Client: The target is a protein-tyrosine-phosphatase from Robinsoniella, possibly just one domain of it: MIDIHTHILPETDDGADSLTEAVEMLKICTQSGVTDVVLTPHGNLTEIFPESRQESINNQFKRLEKRLSELNMQINIYKGMEVFASYNLYDKLSAGTIWTLNQSKYLLTEFSFDTDREILFELLQIIESKGLIPVIAHPERYKSIQKNPQIAYDWNRRGYIIQINKGSIAGVFGRAEKETAHLLLDCNLVQVIASDCHHIHSRMPGLKSVYRYISRNYSEGYAQILFNINPERILRDQQVLIINPRVPGSYLY

The starting minibinder is: MSQNAREIKGLFVMMLEDEKMTEEEMQKLYDELAEENPNDKELIDALKKELDKAFAKKRAKKQ

Predicted starting complex, target first:
Amino acid sequence: MIDIHTHILPETDDGADSLTEAVEMLKICTQSGVTDVVLTPHGNLTEIFPESRQESINNQFKRLEKRLSELNMQINIYKGMEVFASYNLYDKLSAGTIWTLNQSKYLLTEFSFDTDREILFELLQIIESKGLIPVIAHPERYKSIQKNPQIAYDWNRRGYIIQINKGSIAGVFGRAEKETAHLLLDCNLVQVIASDCHHIHSRMPGLKSVYRYISRNYSEGYAQILFNINPERILRDQQVLIINPRVPGSYLY
Amino acid sequence: MSQNAREIKGLFVMMLEDEKMTEEEMQKLYDELAEENPNDKELIDALKKELDKAFAKKRAKKQ
């Protein structure tokens, strides 16, 4: 399995606090059957994480790579970023101060959970204008999506990719996130499931339990798409599969 | 119980809600989860409690 959304990179954000914790998180990934991990520290959050932090991110990636080699660990790590969407995206992408998942055309993007529909659309169009494809992080957590899940259908119709958090499926973040995640799954509006893991004792790494759930409660074929096929297509800069998206329910828009 | 243990338990409970799942399959799933988490006694006990509830519900529906 491939996990495209993790906060394992040590000492860069609210994720792993040390190199030791980062290594332990990657051991848990391996035990869970995860072979490939994209390291996606928070980016474009200048009020919390200063821009000079890019050099720190690159240094921490090299430090972790070296440590994994010393330990002879058989897990592959890749550079990414969870990019906070704002109107400065065009300039930041042009300057190379934010980057995509594994140098692909896929940009992992998050928003404030209370961002309205019109602002979401405007920000996503900026990403598209750079020739990139948005991978929208955890839309089940966004109030606009919880109130109007048809927005996710509109996104899939534009070729935008939806990544759901494993914790939302399990109900860890609450009922609204759980119900929205399952509605999106039921309507084929999900292309990737990822951990969005932060620590060994909370928001843990690994995908085995949620893979088992999707395989049993939906299908093995769906689990293969969400955890293997589509994540690999992202890593290889290939077309992500959007298969038979349906409009959510019959409730009014 | 930890957030990690709540995640595992939540997924287990949702899998047990499948009416087509046999008691033998439910038991096998419990055994796998217990084997994967051998040092988390609180989780193992909570999973066993949910398994026993699922067995009771399934047997009541047969009658």
């Amino acid at each position: 399995m491939i996990d495209i959304h993790t906060h394992i990179l040590p000492e860069t954000d609210d994720g792993a606090d040390s190199l030791t914790e980062a290594v332990e998180m990657l051991k848990i990934c391996t035990q869970s059957g995860v072979t490939d991990v994209v390291l996606t520290p928070h980016g474009n959050l200048t009020e919390i994480f200063p821009e000079s932090r890019q050099e720190s991110i690159n240094n921490q990636f090299k430090r972790l790579e070296k440590r994994l080699s010393e330990l002879n660990m058989q897990i592959n790590i890749y550079k990414g970023m969870e990019v906070f969407a704002s109107y400065n995206l065009y300039d930041k992408l042009s300057a190379g101060t934010i980057w995509t998942l594994n140098q692909s055309k896929y940009l992992l993007t998050e928003f404030s959970f209370d961002t309205d529909r019109e602002i979401l659309f405007e920000l996503l169009q900026i990403i598209e204008s750079k020739g990139l494809i948005p991978v929208i992080a955890h839309p089940e957590r966004y109030k606009s999506i919880q109130k109007n899940p048809q927005i996710a259908y509109d996104w899939n119709r534009r070729g935008y990719i939806i990544q759901i958090n494993k914790g939302s499926i399990a109900g860890v973040f609450g009922r609204a996130e759980k119900e929205t995640a399952h509605l999106l799954l039921d309507c084929n509006l999900v292309q990737v499931i990822a951990s969005d893991c932060h620590h060994i004792h909370s928001r843990m790494p690994g995908l085995k339990s949620v893979y088992r759930y999707i395989s049993r409660n939906y299908s093995e074929g769906y689990a293969q798409i969400l955890f293997n096929i589509n994540p690999e297509r992202i890593l290889r800069d290939q077309q992500v599969l959007i298969i038979n998206p349906r409009v959510p329910g019959s409730y009014l828009y | 119980m930890s957030q990690n243990a709540r995640e595992i338990k939540g997924l287990f409970v949702m899998m047990l809600e499948d009416e087509k799942m046999t008691e033998e399959e439910m038991q096998k799933l419990y055994d796998e989860l217990a084997e994967e988490n051998p040092n988390d006694k609180e989780l193992i006990d909570a999973l066993k409690k949910e398994l026993d509830k699922a067995f009771a519900k399934k047997r009541a529906k047969k009658q």

Consultant: Every structure and binding outcome here is computed, and none is measured.

Client: What does E7D+L11H, in the binder's first helix, do?

Consultant: It is predicted to impair binding severely, leaving no reliable pose. E7 forms a salt bridge with the target's K166, while L11 rests against its A170, S209, V210 and Y213. Aspartate may be too short for the bridge, and histidine too polar for that patch. The starting design remains the running best.

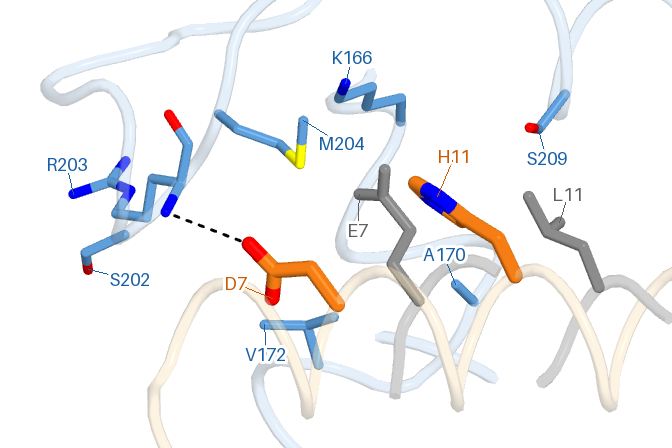
L11H and E7D near target K166, A170, V172 and S209, with old side chains gray, new ones orange and target residues blue. Only one of the repeated predictions is pictured each time, with dashes for its possible hydrogen bonds; the text follows the consensus of the predictions, so the two can differ.

Client: And Q3E+L11F in the first helix, with E32D in the second?

Consultant: The modelled interface improves greatly, making this the running best. F11 keeps leucine's contacts and also reaches target I169, suggesting that the larger ring fills this mostly hydrophobic patch better. E3 stays against target V172 and adds a hydrogen bond to the R203 backbone, while D32 makes no lasting contact. The three replacements share the credit.

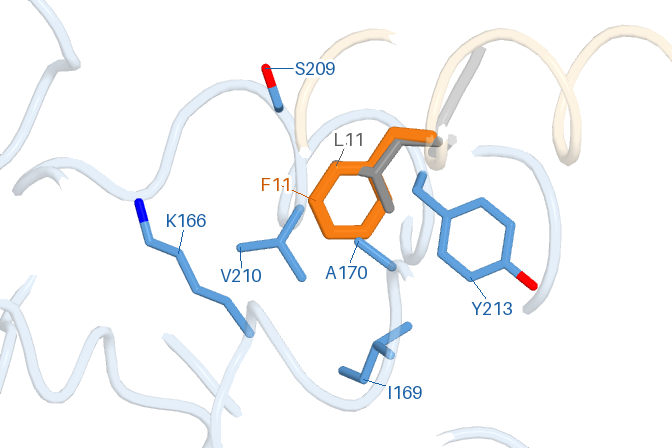
L11F beside target K166, I169, A170, S209, V210 and Y213.

Client: What about E3Q+E19P+M26R, in the first helix, the following loop and the second helix?

Consultant: This variant is predicted to bind far more weakly and is dropped. Q3 exchanges the bond to the target's R203 backbone for one to S202, and binder F11 loses target I169. Positions 19 and 26 stay off the target, so the cause is unclear.

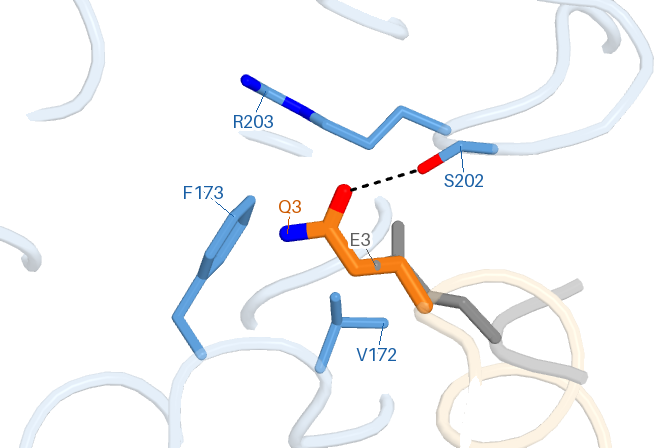
E3Q near target V172, F173, S202 and R203.

Client: Suppose E3Q comes with A54G, in the third helix?

Consultant: Predicted binding is essentially unchanged, and the running best stands. Here Q3 keeps both the contact with target V172 and the bond to the R203 backbone, so a negative charge seems unnecessary at this position. Residue 54 lies away from the interface.

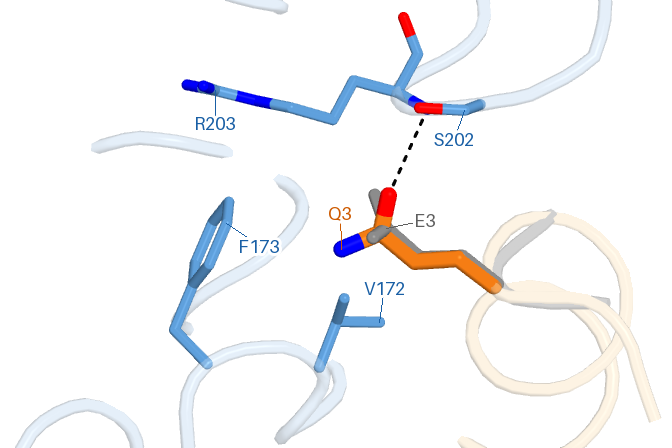
E3Q with target V172, F173, S202 and R203.

Client: How does K28A+K58A fare, in the second and third helices?

Consultant: The modelled interface deteriorates sharply, so neither replacement is kept. Binder N4 loses its hydrogen bonds to the backbone of target I200, H201 and R203. Neither lysine has a steady target contact, so the link to that loss is unexplained.

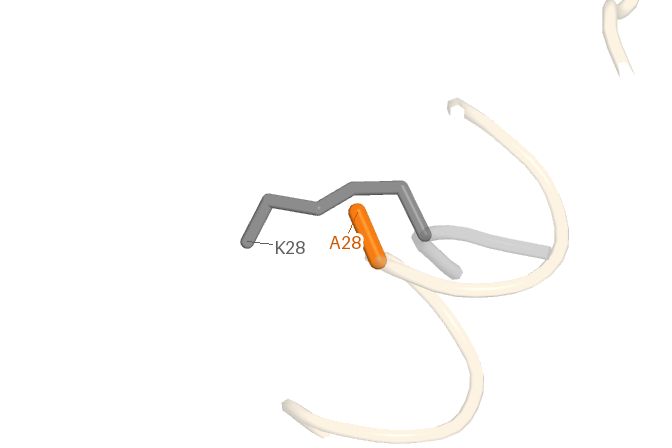
K28A, with no target residue close enough to draw.

Client: What happens with E19P+N37F, both in loops?

Consultant: The pair is predicted to improve binding and becomes the running best. Neither position holds onto the target before or after, so contacts do not explain the gain. Proline might stiffen its loop, but that is conjecture.

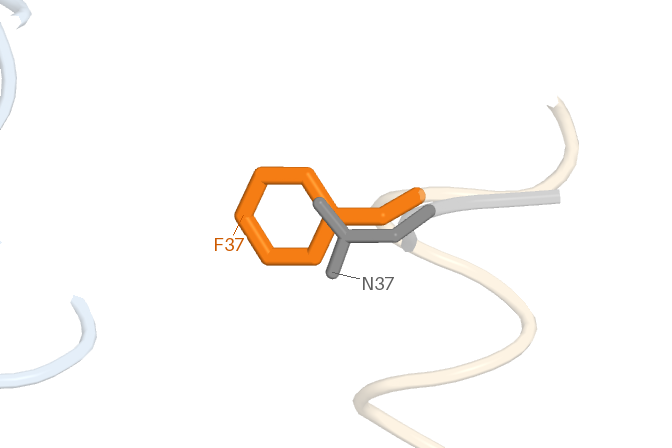
N37F, with no target residue within drawing range.

Client: And E3I+D18G+L29F, in the first helix, the following loop and the second helix?

Consultant: These are predicted to impair binding heavily and are discarded. Isoleucine's side chain cannot hydrogen bond, and position 3 loses both its bond to the target's R203 backbone and its contact with V172. Glycine removes D18's salt bridge to target R216, while F29 lies against R212 as leucine does. Binder N4 also loses its bond to target I200. The lost polar contacts are plausible causes.

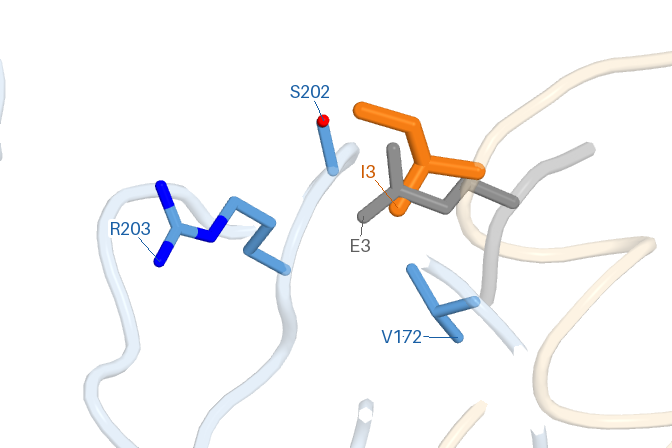
E3I near target V172, S202 and R203.

Client: What does E3L+F11I do in the first helix?

Consultant: The design is predicted to bind much more weakly, with no dependable pose, and is set aside. Leucine cannot make E3's side-chain hydrogen bond. Isoleucine is hydrophobic, but smaller and branched near the backbone, so it may not cover the target surface around I169, A170, V210 and Y213 as F11 does.

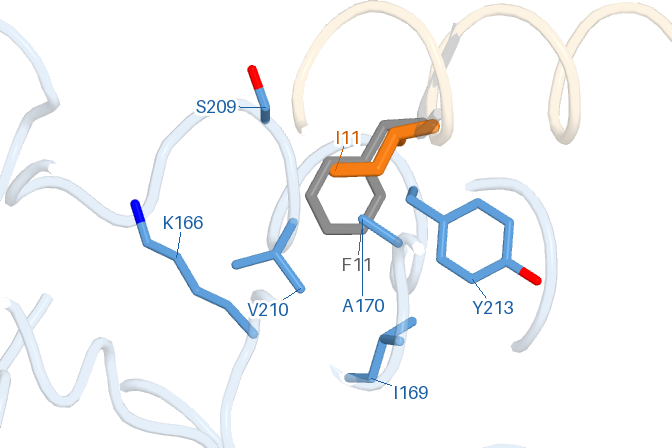
F11I laid onto the earlier design's pose, near target I169, A170, V210 and Y213.

Client: What about M14L+L29M+D40Y, in the first helix, the second and the loop after it?

Consultant: The modelled interface improves, and this becomes the running best. L14 keeps methionine's contacts with target I169 and Y213. M29 reaches target S209 and Y213 as well as R212, perhaps thanks to its longer, flexible chain, while Y40 only grazes I200 and H201. The whole binder also shifts, bringing its R6 against target V172, so no single replacement can claim the gain.

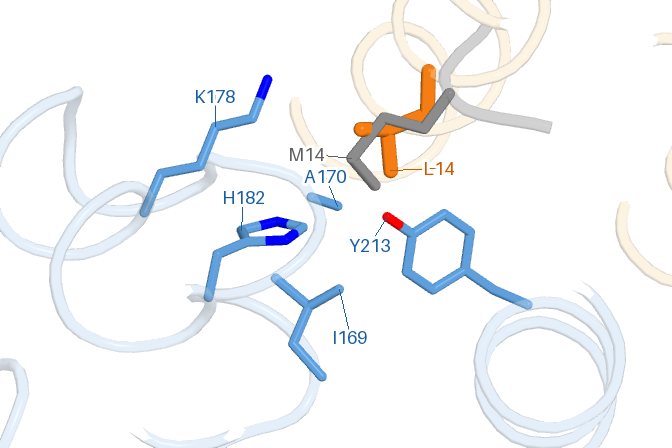
M14L among target I169, A170, K178, H182 and Y213.

Client: How does the step L16A+K20D+K48Q go, in the first helix, the following loop and the third helix?

Consultant: It is predicted to impair binding markedly and is not kept. Residue 20 bonds to target R216 through its backbone either way, and positions 16 and 48 stay off the target. The pose moves, and binder E25 loses its packing against R216. Trimming L16 might loosen the binder's fold, but the contacts give no clear cause.

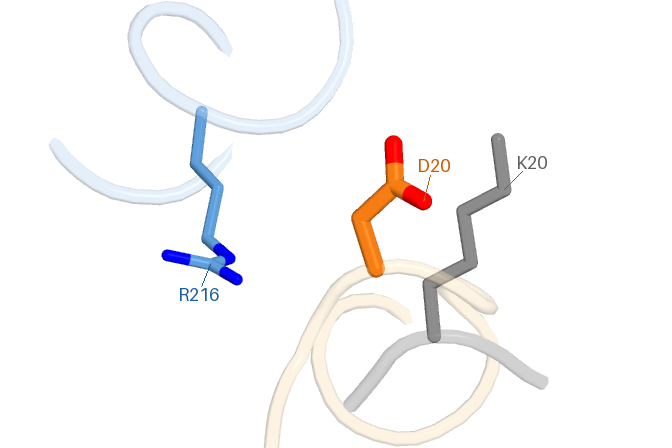
K20D beside target R216.

Client: And L14S in the first helix, with K28Q+M29L in the second?

Consultant: The modelled interface deteriorates greatly, so the running best stays. Small, polar S14 keeps target Y213 but loses I169, and L29 gives up methionine's contacts with S209, R212 and Y213. Q28 removes a positive charge near target R212, yet the lost packing probably outweighs any benefit.

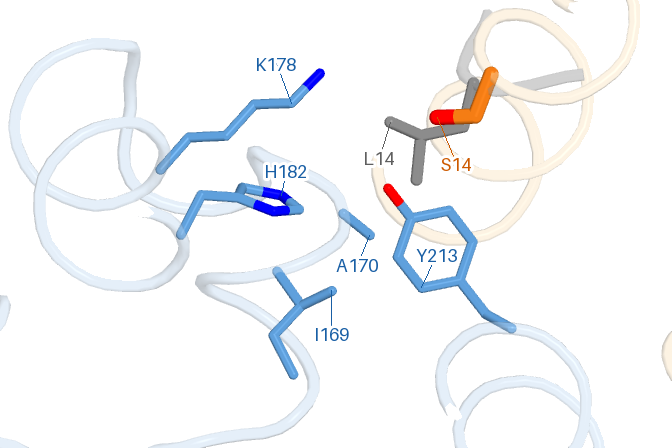
L14S among target I169, A170, K178, H182 and Y213.

Client: What comes of N4H+E36F, in the first and second helices?

Consultant: This pair is predicted to bind far more weakly, yields no trustworthy pose and is dropped. N4's compact amide bonds to the backbone of target I200, H201, R203 and M204, an arrangement histidine probably cannot copy. E36 bonds to target S32 and S209 and to the backbone of L207, K208 and S209, which a phenyl ring cannot do. Either loss might suffice.

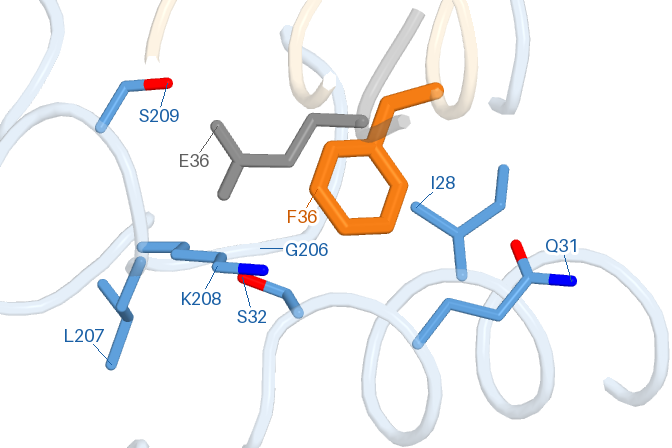
E36F near target I28, Q31, S32, G206, L207, K208 and S209.

Client: What about K28A+K57A, in the second and third helices?

Consultant: Predicted binding holds level, and the running best stands. A28 still touches target R212 without the like charge, and binder E25 gains a salt bridge to that arginine. Position 57 makes no lasting contact. K28A is therefore tolerated here, unlike in its earlier combination.

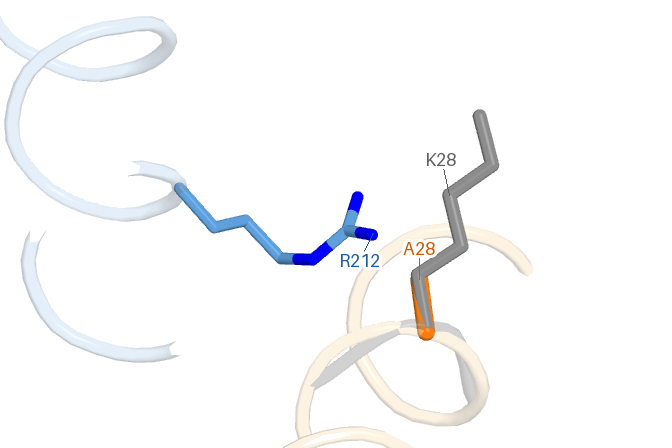
K28A beside target R212.

Client: And K58A+K62S, both in the third helix?

Consultant: The modelled interface is about as good as before, so nothing is carried forward. Both positions lie off the target, though binder R6 stops packing against target V172. Since K28A and K58A are each tolerated here, their earlier cost may depend on their pairing or on that earlier design.

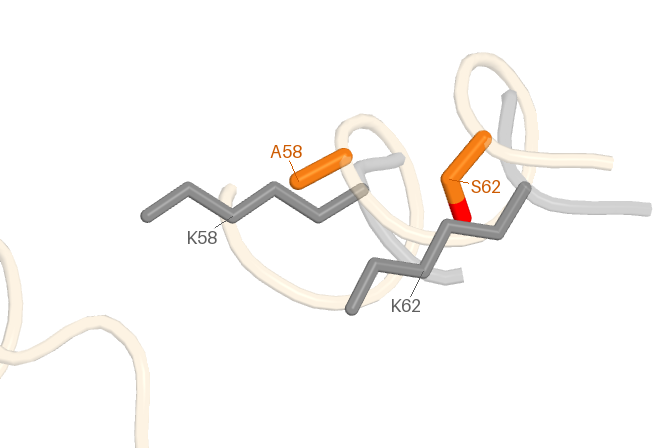
K58A and K62S, with no target residue near enough to draw.

Client: What does K9R+M26R do, in the first and second helices?

Consultant: It is predicted to leave binding much the same and is not adopted. Neither position engages the target steadily. Binder E25 trades packing on target R216 for a salt bridge, and binder E35 loses target Q31, with no evident net effect.

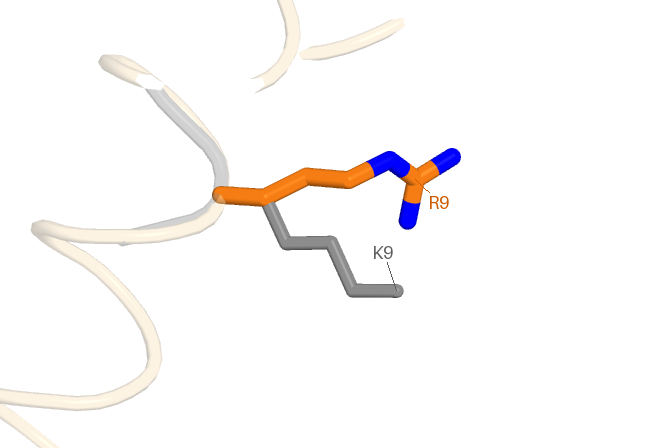
K9R, with no target residue close enough to show.

Client: How about E17Q+M29A+Y40R, in the first helix, the second and the loop after it?

Consultant: The combination is predicted to impair binding drastically, with no convincing pose, and is discarded. Alanine is probably too short to span target S209, R212 and Y213 as M29 does. E17 and Y40 only brush the target, but both replacements make the binder more positive, which may suit this lysine- and arginine-rich site poorly.

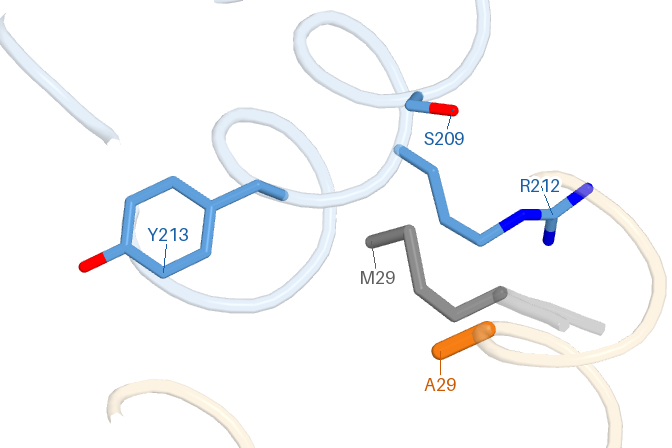
M29A laid onto the earlier design's pose, near target S209, R212 and Y213.

Client: And N4E+L14M in the first helix, with D32K in the second?

Consultant: This variant is predicted to bind much more weakly and has no reliable pose, so the running best stays. Glutamate lacks asparagine's hydrogen bond donor for the target backbone. D32, which by now forms a salt bridge with target R212, becomes a positive residue beside R212 and K208. Methionine serves at position 14 in earlier designs, making the other two replacements likelier causes.

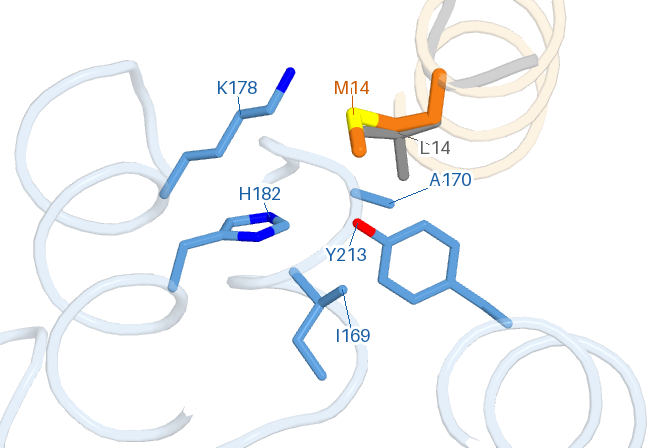
L14M laid onto the earlier design's pose, near target I169, A170, K178, H182 and Y213.

Client: Which design is best overall?

Consultant: The one carrying Q3E+L11F+M14L+E19P+L29M+E32D+N37F+D40Y, which is predicted to bind far more tightly than the start: MSENAREIKGFFVLMLEDPKMTEEEMQKMYDDLAEEFPNYKELIDALKKELDKAFAKKRAKKQ

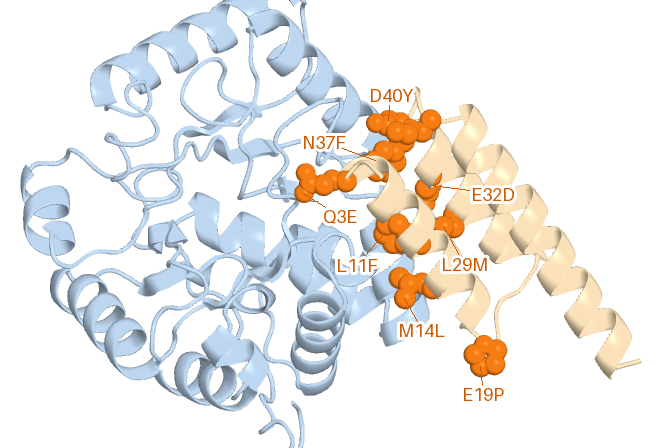
The final complex, with the target pale blue, the binder pale orange and side chains that differ from the start as orange spheres.

Client: What does this target want from a binder?

Consultant: The predictions favor a hydrophobic center with polar anchors around it, although replacements always come in groups, so individual roles are inferred. The center is phenylalanine at binder position 11, leucine or methionine at 14 and methionine at 29, together covering target I169, A170, S209, V210 and Y213.

The favored anchors are N4, bonding to the backbone of the target's I200 to M204 loop, and E36, bonding to target S32 and the L207 to S209 stretch. Position 3 suits glutamate or glutamine, which can hydrogen bond near target S202 and R203. The binder's acidic E7, D18, D32 and E35 pair with target K166, R216, R212 and K208, respectively.

The predictions argue against small or polar residues in the center, aliphatic residues at position 3, replacing N4 or E36, and removing or reversing those negative charges. Positions away from the target often tolerate change, but some combinations there are still predicted to weaken binding greatly.